Client: Which surface of the target does this antibody Fv cover?

Consultant: It covers a patch of strands and loops on a bacterial cupin domain-containing protein, where charged and nonpolar side chains lie close together. All structures and binding effects here are computed estimates that only experiments could confirm.

Client: The target sequence is: MGVAHAVAGKAVKLLLSESELGQAKTTALVKTSNFETMRLCVHEGQEIPAHKTKGPITVQCLQGKVVFTVGEVNNEMTPGDWLYLEGDQLHSLKGVEDSALLLTIVFTQTTVD

The starting Fv is: VH: EVQLVESGGGLVQPGGSLRLSCAASGLTLSDSEMRWVRQAPGKGLEWVSLIYGKDRTDYADSVKGRFIISRHNSKNILYLQMNSLRAEDTAVYFCARYVEETAGFVWGQGTAVTVSA VL: DIQLTQSPSFLSASVGDRVTITCRASQGISLFLAWYQQKPGRAPKLLIYAADTLQSGVPSRFSGSGSGTVFTLTISSLQPEDFATYYCQQHFNVPYTFGQGTKLEIK

In silico complex, binder last:
Amino acid sequence: MGVAHAVAGKAVKLLLSESELGQAKTTALVKTSNFETMRLCVHEGQEIPAHKTKGPITVQCLQGKVVFTVGEVNNEMTPGDWLYLEGDQLHSLKGVEDSALLLTIVFTQTTVD
Amino acid sequence: EVQLVESGGGLVQPGGSLRLSCAASGLTLSDSEMRWVRQAPGKGLEWVSLIYGKDRTDYADSVKGRFIISRHNSKNILYLQMNSLRAEDTAVYFCARYVEETAGFVWGQGTAVTVSA
Amino acid sequence: DIQLTQSPSFLSASVGDRVTITCRASQGISLFLAWYQQKPGRAPKLLIYAADTLQSGVPSRFSGSGSGTVFTLTISSLQPEDFATYYCQQHFNVPYTFGQGTKLEIK
Repeated sequence: MGVAHAVAGKAVKLLLSESELGQAKTTALVKTSNFETMRLCVHEGQEIPAHKTKGPITVQCLQGKVVFTVGEVNNEMTPGDWLYLEGDQLHSLKGVEDSALLLTIVFTQTTVD
Repeated sequence: EVQLVESGGGLVQPGGSLRLSCAASGLTLSDSEMRWVRQAPGKGLEWVSLIYGKDRTDYADSVKGRFIISRHNSKNILYLQMNSLRAEDTAVYFCARYVEETAGFVWGQGTAVTVSA
Repeated sequence: DIQLTQSPSFLSASVGDRVTITCRASQGISLFLAWYQQKPGRAPKLLIYAADTLQSGVPSRFSGSGSGTVFTLTISSLQPEDFATYYCQQHFNVPYTFGQGTKLEIK
């Protein structure tokens, strides 16, 4: 079975079996005006080139192992590890194993009061 | 400086086979993602295939079962074995590789394949 | 497969104009959308990765925006060297499909 789309107030199972993980595709879970969340699947040896977002992000490793790089700092992430970045920070990642991560992108508005 | 050079293109009859090569120089990252992209005369770009990690591959539906992407680890060469060629496979074929040091993709110049009777 | 549709397919504009090209995805792809420039007889050149990350060496008159299903490439002040065909490509999931292209001609 594929990943169920998120419905407000309903739980979604994010973890995959080992056989499913090796074949999984990245799946958007929800996008609102305030944030977007996805289960990001990064397979062994797969790279996501350096990029940035305007708003901050949070990243939680659900399964597997990745290297998450910010500037020259390499962060090895295993299940349960979590990090966040402020907006406009270049980052990249590479799968060390077949991996699933929970990624949330926050859409921010700059307000001067 | 990283450079990619494609070779092996040419004229071939329908049903024939051809093997394209993409030689990389200036960097030896054997597990980096490498891609083939093609462009038919006067048409847009079409992603063909990729290889990454140890031996993970994916193909466009239009070539699945006929084309085989592979690489030679010690020679730093990417291959595309094209079998059962059809007229619609006529295109310039480009290879591309992600280069972590520059955080970008490097493309070769392309090699032309013409499939006609 | 994720289909990308660009609009317009053909665009004629003058030097100095602001130009906008739109790419629409058949499903949500978050921000995993790249823009390429290609001049005749040459390999594509990556301009923007991940919707709005400008690549090194690309003039600042190029910018990208969007997320989800709708993305734009903007050239704020068109220059003679910007005459080219522009492609979007999604990096969300394989196959990494391209849009059909937008040919930009300068009047």

Consultant: Numbering runs sequentially along each chain, following no antibody scheme. Binder residues carry VH or VL, and all others belong to the target. Each candidate is built on the best design so far, the incumbent, and compared with it.

Client: Take VH Y52T with VL T53N. The tyrosine rests against H43 and Q46, while the threonine touches H51 and hydrogen-bonds to the K52 backbone. If built, would this candidate beat the starting design?

Consultant: Most likely, yes, so both edits carry forward. VH T52 hydrogen-bonds to the E44 backbone and touches G45 and Q46, and VH E33 gains hydrogen bonding with E47. VL N53 keeps the old contacts. A short hydroxyl-bearing side chain may suit this exposed backbone, though neither edit is tested alone.

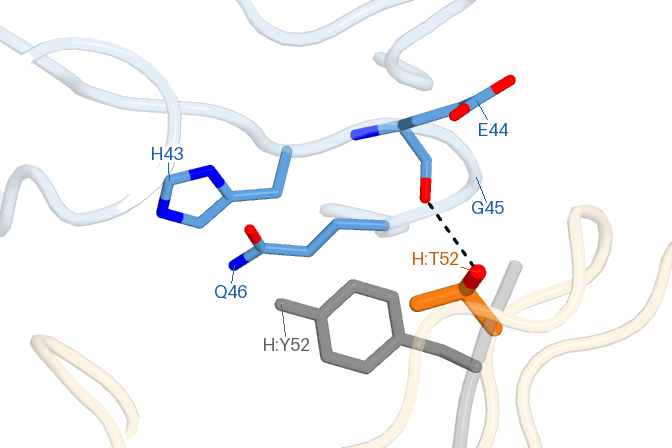
VH Y52T beside H43, E44, G45 and Q46, with the old side chain gray, the new one orange and target residues blue. In every panel, a dashed line is a polar contact in that particular model; only those that persist from model to model count as bonds in the text.

Client: VH G53 grazes G45, and VL N93 lies against K25 and T26, hydrogen-bonding to the latter's backbone. Is VH G53K with VL N93I a gain or a loss?

Consultant: Seemingly a large loss. No reliable binding pose emerges, so contacts cannot explain it. Isoleucine cannot form the side-chain hydrogen bond, and lysine may crowd the glycine site.

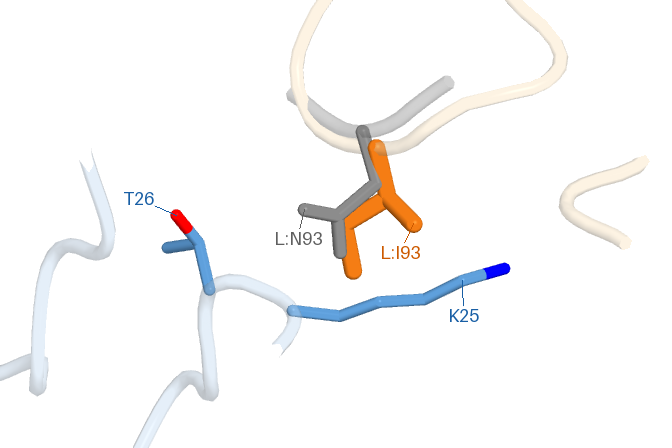
VL N93I near K25 and T26, overlaid on the incumbent's pose.

Client: What's the binding outcome of VL S30K with VL L31S? The serine currently hydrogen-bonds to E36, and the leucine touches the target's T53.

Consultant: A steep predicted reduction, with the binder's placement uncertain. Lysine might look a natural partner for E36, but opposite charges need suitable geometry, and shrinking the leucine removes nonpolar surface. Either edit could be responsible.

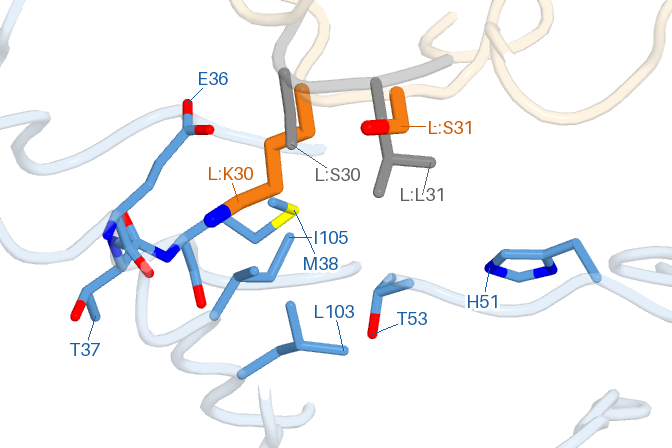
VL S30K and VL L31S overlaid on the incumbent's pose, near E36, M38, T53 and I105.

Client: Evaluate VH Y98I with VL D52L. The tyrosine sits against P49 and hydrogen-bonds to the A50 backbone, and the aspartate forms a salt bridge with K54.

Consultant: It probably underperforms the incumbent. VH I98 touches E47 and P49, and VL L52 touches K54, but neither keeps the polar interaction. VH E100 also comes near the like-charged E47, and VL S67 loses its hydrogen bond to K31. Poorer polar pairing is a plausible cause.

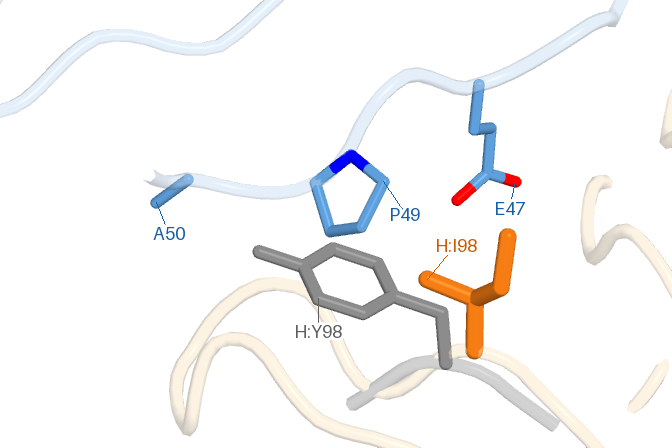
VH Y98I with E47, P49 and A50.

Client: VL N53 contacts H51 and the K52 backbone, and VL Y96 hydrogen-bonds to Q46. Does VL N53W with VL Y96S tend to improve or spoil binding?

Consultant: It is predicted to spoil it badly. The tryptophan keeps the backbone bond but leaves H51 to lean on K52 and D88, while the serine finds no lasting partner. Despite new contacts elsewhere, VH R56 loses its salt bridge to D98. Adding bulk at one site and removing it at another may shift the whole Fv.

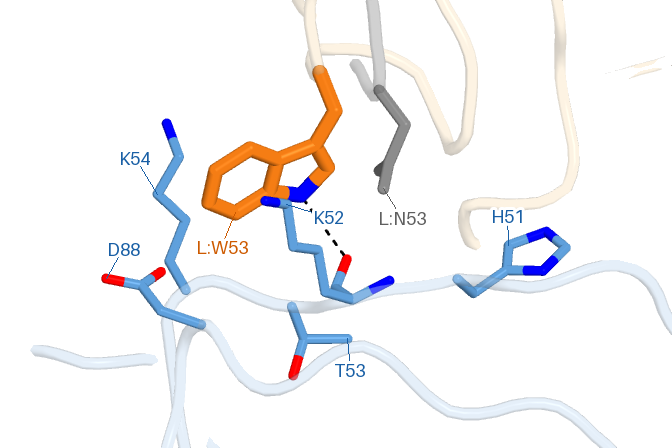
VL N53W among H51, K52 and D88.

Client: VH R56 pairs with D98, rests on H43 and hydrogen-bonds to the G22 backbone, while VL D52 pairs with K54. Would VH R56K with VL D52N beat the incumbent?

Consultant: Probably not; it would fall far short. Its pose is too uncertain to read. Both edits look conservative, yet lysine lacks arginine's flat, branched hydrogen-bonding group and asparagine lacks aspartate's charge, and either difference may matter.

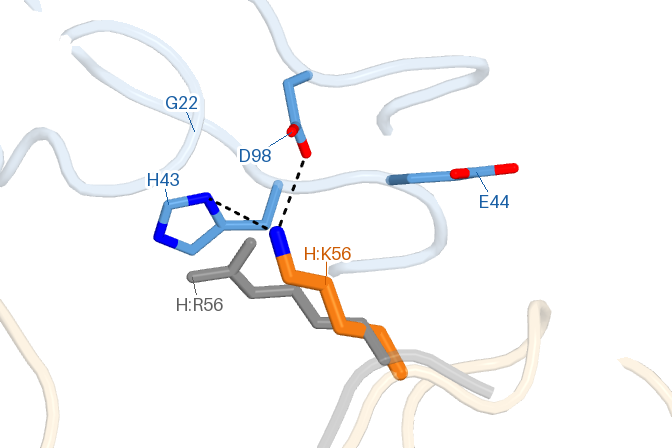
VH R56K with G22, H43, E44 and D98.

Client: VH S32 only brushes E47, and VL F32 presses against M38. Do you see VH S32Y with VL F32I as a gain or a loss?

Consultant: Seemingly a heavy loss, with no dependable pose to inspect. The tyrosine ring may fit poorly, or isoleucine may fail to replace an aromatic face against methionine.

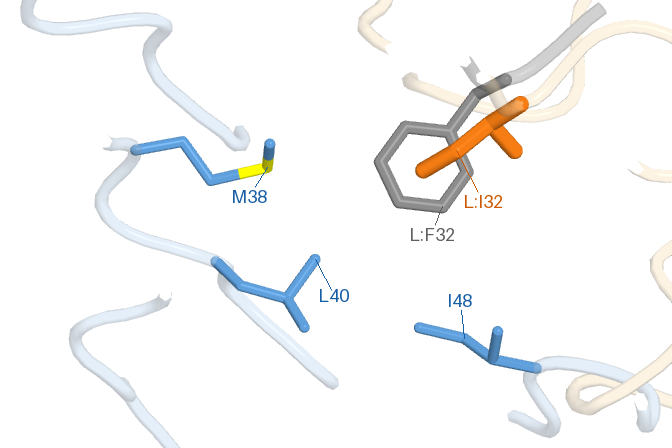
VL F32I near M38, L40 and I48, superimposed on the incumbent's pose.

Client: What comes of VH Y98F with VL L31S? The tyrosine engages P49 and the A50 backbone, and the leucine meets the target's T53.

Consultant: A large reduction in predicted binding. Phenylalanine touches E47 and P49 but has no hydroxyl for A50, and VL S31 makes no stable contact. The salt bridge from VL D52 to K54 also goes. Both candidates carrying VL L31S fare badly, which casts suspicion on that edit without isolating it.

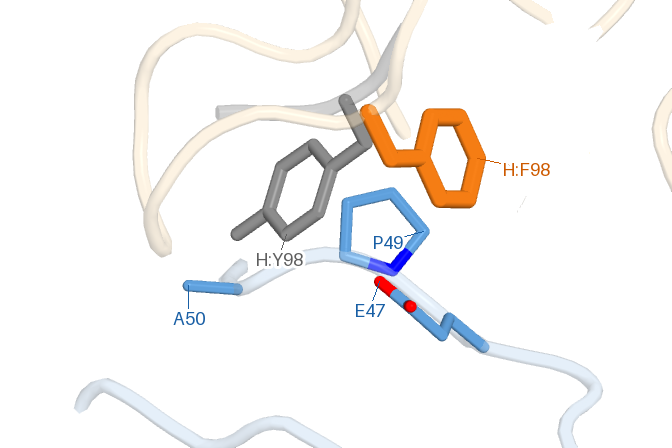
VH Y98F with E47, P49 and A50.

Client: Assess VH E100N with VL H91F. The glutamate skims S92, and the histidine has no consistent target contact.

Consultant: It probably outperforms the incumbent, and both edits are kept. Neither new residue holds the target steadily, so the benefit looks indirect. VH R97 gains a salt bridge with E47 and VH E101 settles against L90, although VH Y98 loses its bond to A50. Removing a negative charge near E47 may help, but the phenylalanine could contribute too.

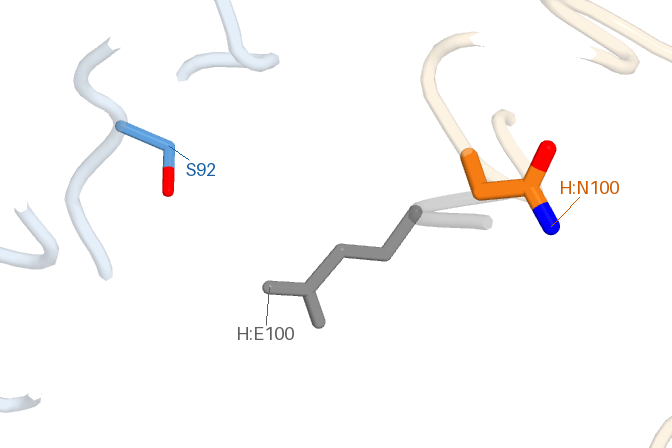
VH E100N beside the target's S92.

Client: VH S32 is just within reach of E47, and VL F92 covers T26, T27 and A28. Does VH S32T with VL F92M help or harm binding?

Consultant: It is predicted to do neither, so the incumbent stays. Threonine still only brushes E47, methionine touches T26 alone, and VH D31 loses a salt bridge with K94. Those lost contacts appear to have some slack.

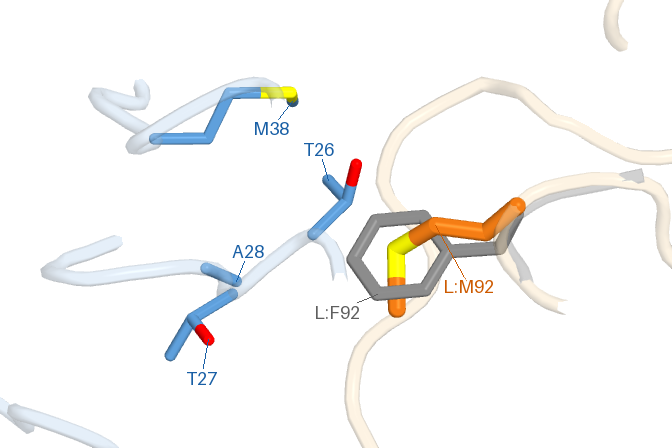
VL F92M with T26, T27, A28 and M38.

Client: Consider VH S32K with VL Y49M. The serine grazes E47, while the tyrosine, a framework residue, lies against A50 and H51 and hydrogen-bonds to the A50 backbone. Would this candidate be expected to beat the incumbent?

Consultant: Most likely, yes, and it becomes the new incumbent. VL M49 sits against P49, and VL F91 now joins it there. VH K32 scarcely reaches E47, and VH D31 loses its salt bridge with K94. Better nonpolar cover for the proline is a reasonable explanation, though added positive charge near E47 could also count.

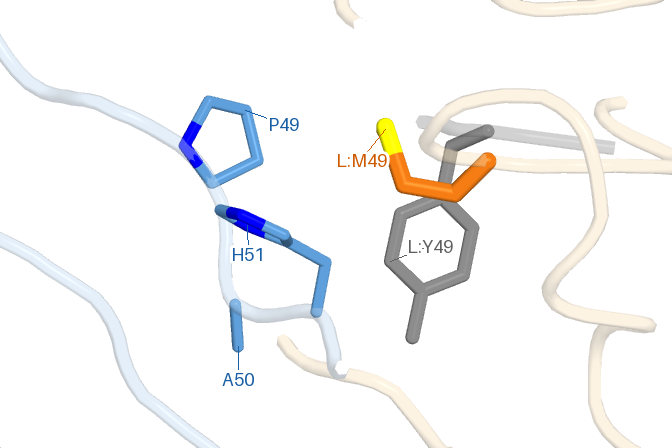
VL Y49M with P49, A50 and H51.

Client: VH E101 leans on L90, and VL Y96 hydrogen-bonds to Q46. Is VH E101A with VL Y96F a gain or a loss?

Consultant: Seemingly a wash, and neither edit is kept. Alanine still reaches L90, while phenylalanine just grazes Q46. The glutamate's charge and the tyrosine's hydrogen bond both look dispensable, unless their effects cancel.

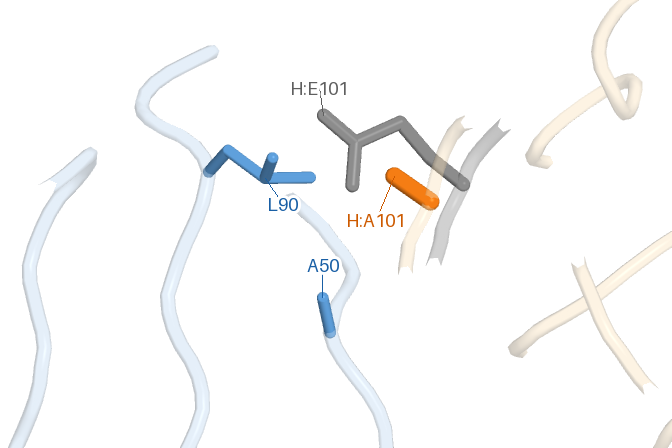
VH E101A with A50 and L90.

Client: With VH Y98 on P49 and VL F32 on M38, what's the outcome of VH Y98A plus VL F32I?

Consultant: A predicted reduction. Alanine still touches P49, but isoleucine nearly loses M38, and a new contact between VL N53 and K52 evidently does not compensate. Removing the aromatic rings probably leaves these nonpolar residues less well covered.

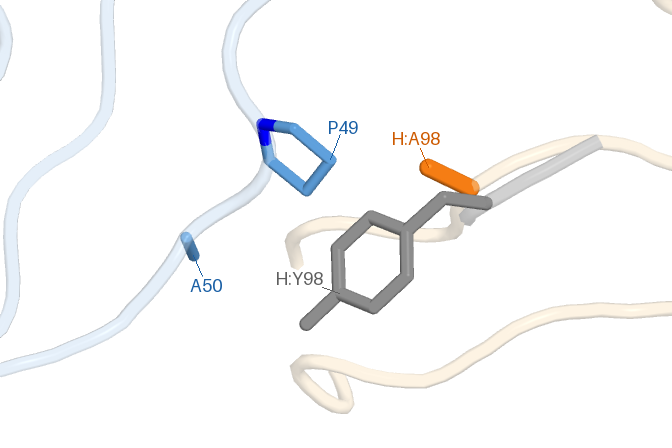
VH Y98A with P49 and A50.

Client: Evaluate VH T52S with VL F32I. The threonine bonds to the E44 backbone and touches G45 and Q46, and the phenylalanine meets M38.

Consultant: It probably underperforms the incumbent. Serine keeps E44 and G45 but lets go of Q46, and isoleucine again hardly reaches M38, although VH G53 gains a backbone hydrogen bond with G45. Threonine's methyl group may matter. Every candidate with VL F32I also falls behind, though always with a second edit present.

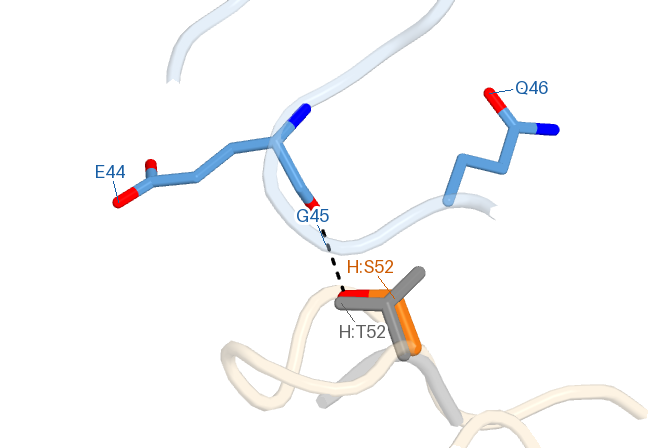
VH T52S with E44, G45 and Q46.

Client: VH D31 hydrogen-bonds through its backbone to K94, and VH T52 spans E44 to Q46. Does VH D31S with VH T52A tend to improve or spoil binding?

Consultant: It is expected to spoil it. Serine preserves the K94 bond, which needs no particular side chain. Alanine retains only G45. Although VH K54 gains a salt bridge with E44 and VH Y98 regains its bond to A50, losing threonine's hydrogen bond and Q46 contact plausibly costs more.

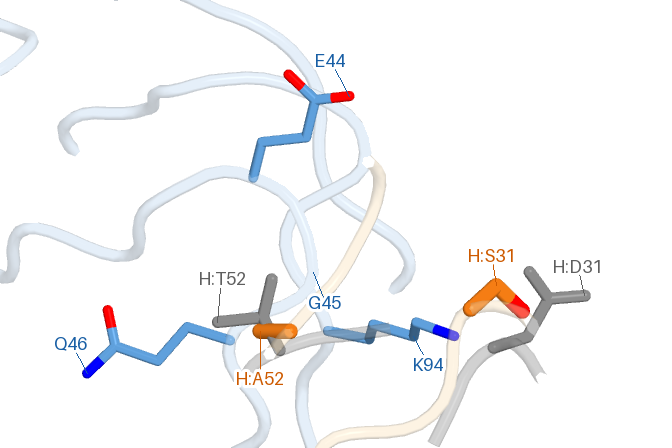
VH T52A and VH D31S with E44, G45, Q46 and K94.

Client: VH E33 lies against E47 and hydrogen-bonds with it, and VL S30 hydrogen-bonds to E36. If built, would VH E33N with VL S30Y beat the incumbent?

Consultant: Probably not; it would fall short. Asparagine still touches E47 but bonds to the G45 backbone instead, and VH R97 loses its salt bridge. Tyrosine gives up E36 for M38, L103 and I105, while VL L31 loses I105. The added nonpolar contact apparently cannot repay the lost polar interactions.

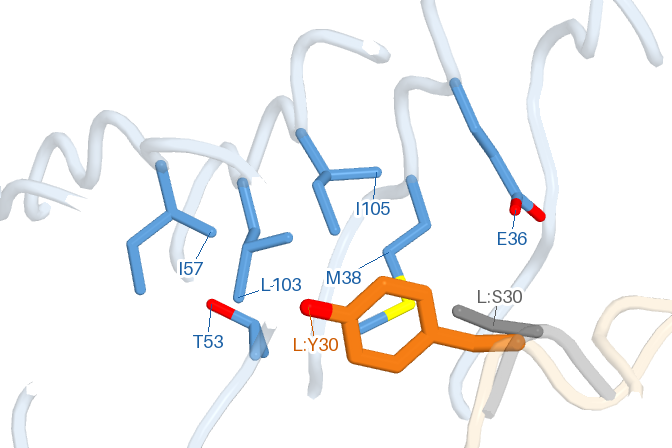
VL S30Y among E36, M38, L103 and I105.

Client: VH G53 brushes G45, and VL L31 rests on the target's T53 and I105. Is VH G53P with VL L31K a gain or a loss?

Consultant: Seemingly a loss. Proline sits against G45, and lysine keeps T53 and bonds to the K52 backbone but leaves I105. The VH loop gains contacts with E44 while VH E33 loses its whole hold on E47. Replacing flexible glycine with rigid proline may cause that shift, though the lysine could share the blame.

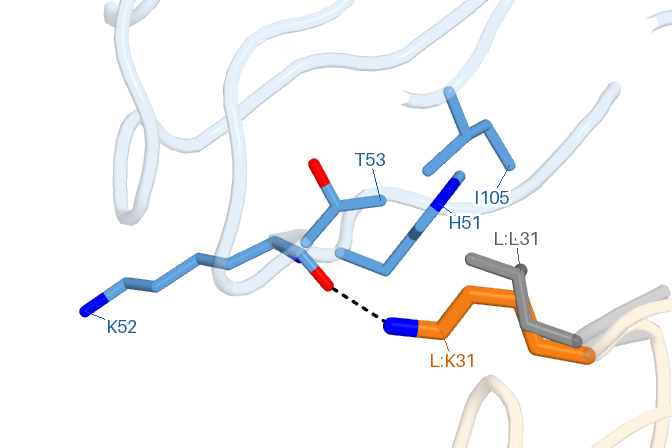
VL L31K with H51, K52, T53 and I105.

Client: Which design comes out best overall?

Consultant: The one carrying VH S32K, VH Y52T, VH E100N, VL Y49M, VL T53N and VL H91F. It is predicted to bind far better than the start, with a confidently modelled interface.

Its sequence is: VH: EVQLVESGGGLVQPGGSLRLSCAASGLTLSDKEMRWVRQAPGKGLEWVSLITGKDRTDYADSVKGRFIISRHNSKNILYLQMNSLRAEDTAVYFCARYVNETAGFVWGQGTAVTVSA VL: DIQLTQSPSFLSASVGDRVTITCRASQGISLFLAWYQQKPGRAPKLLIMAADNLQSGVPSRFSGSGSGTVFTLTISSLQPEDFATYYCQQFFNVPYTFGQGTKLEIK

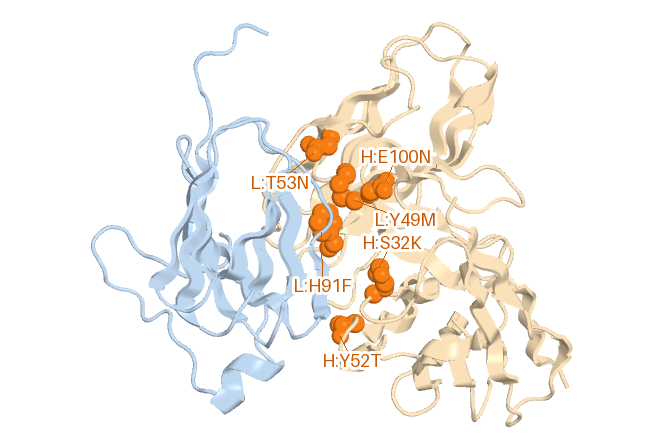
The final complex, with the target pale blue, the binder pale orange and side chains that differ from the start as orange spheres.

Client: What does this target want from a binder?

Consultant: The edits come in pairs, so individual preferences are inferences. Along E44 to E47, the predictions favor a close polar fit: threonine at VH 52, glutamate at VH 33 for hydrogen bonds involving the backbone, and VH R97 pairing with E47, with a neutral residue at VH 100. They also favor keeping VH R56 opposite D98, VL D52 opposite K54, and the small polar VL S30 and VL N93 at E36 and T26.

The nonpolar spots seem to want substantial cover: VH Y98, VL M49 and VL F91 around P49, an aromatic ring at VL 32 against M38, and leucine at VL 31 against T53 and I105. VL 92, VH 101 and the hydroxyl of VL Y96 look more forgiving.

The predictions argue against shrinking VL L31, VL F32 or VH Y98, putting lysine or proline at VH 53, or trading the polar anchors for extra bulk.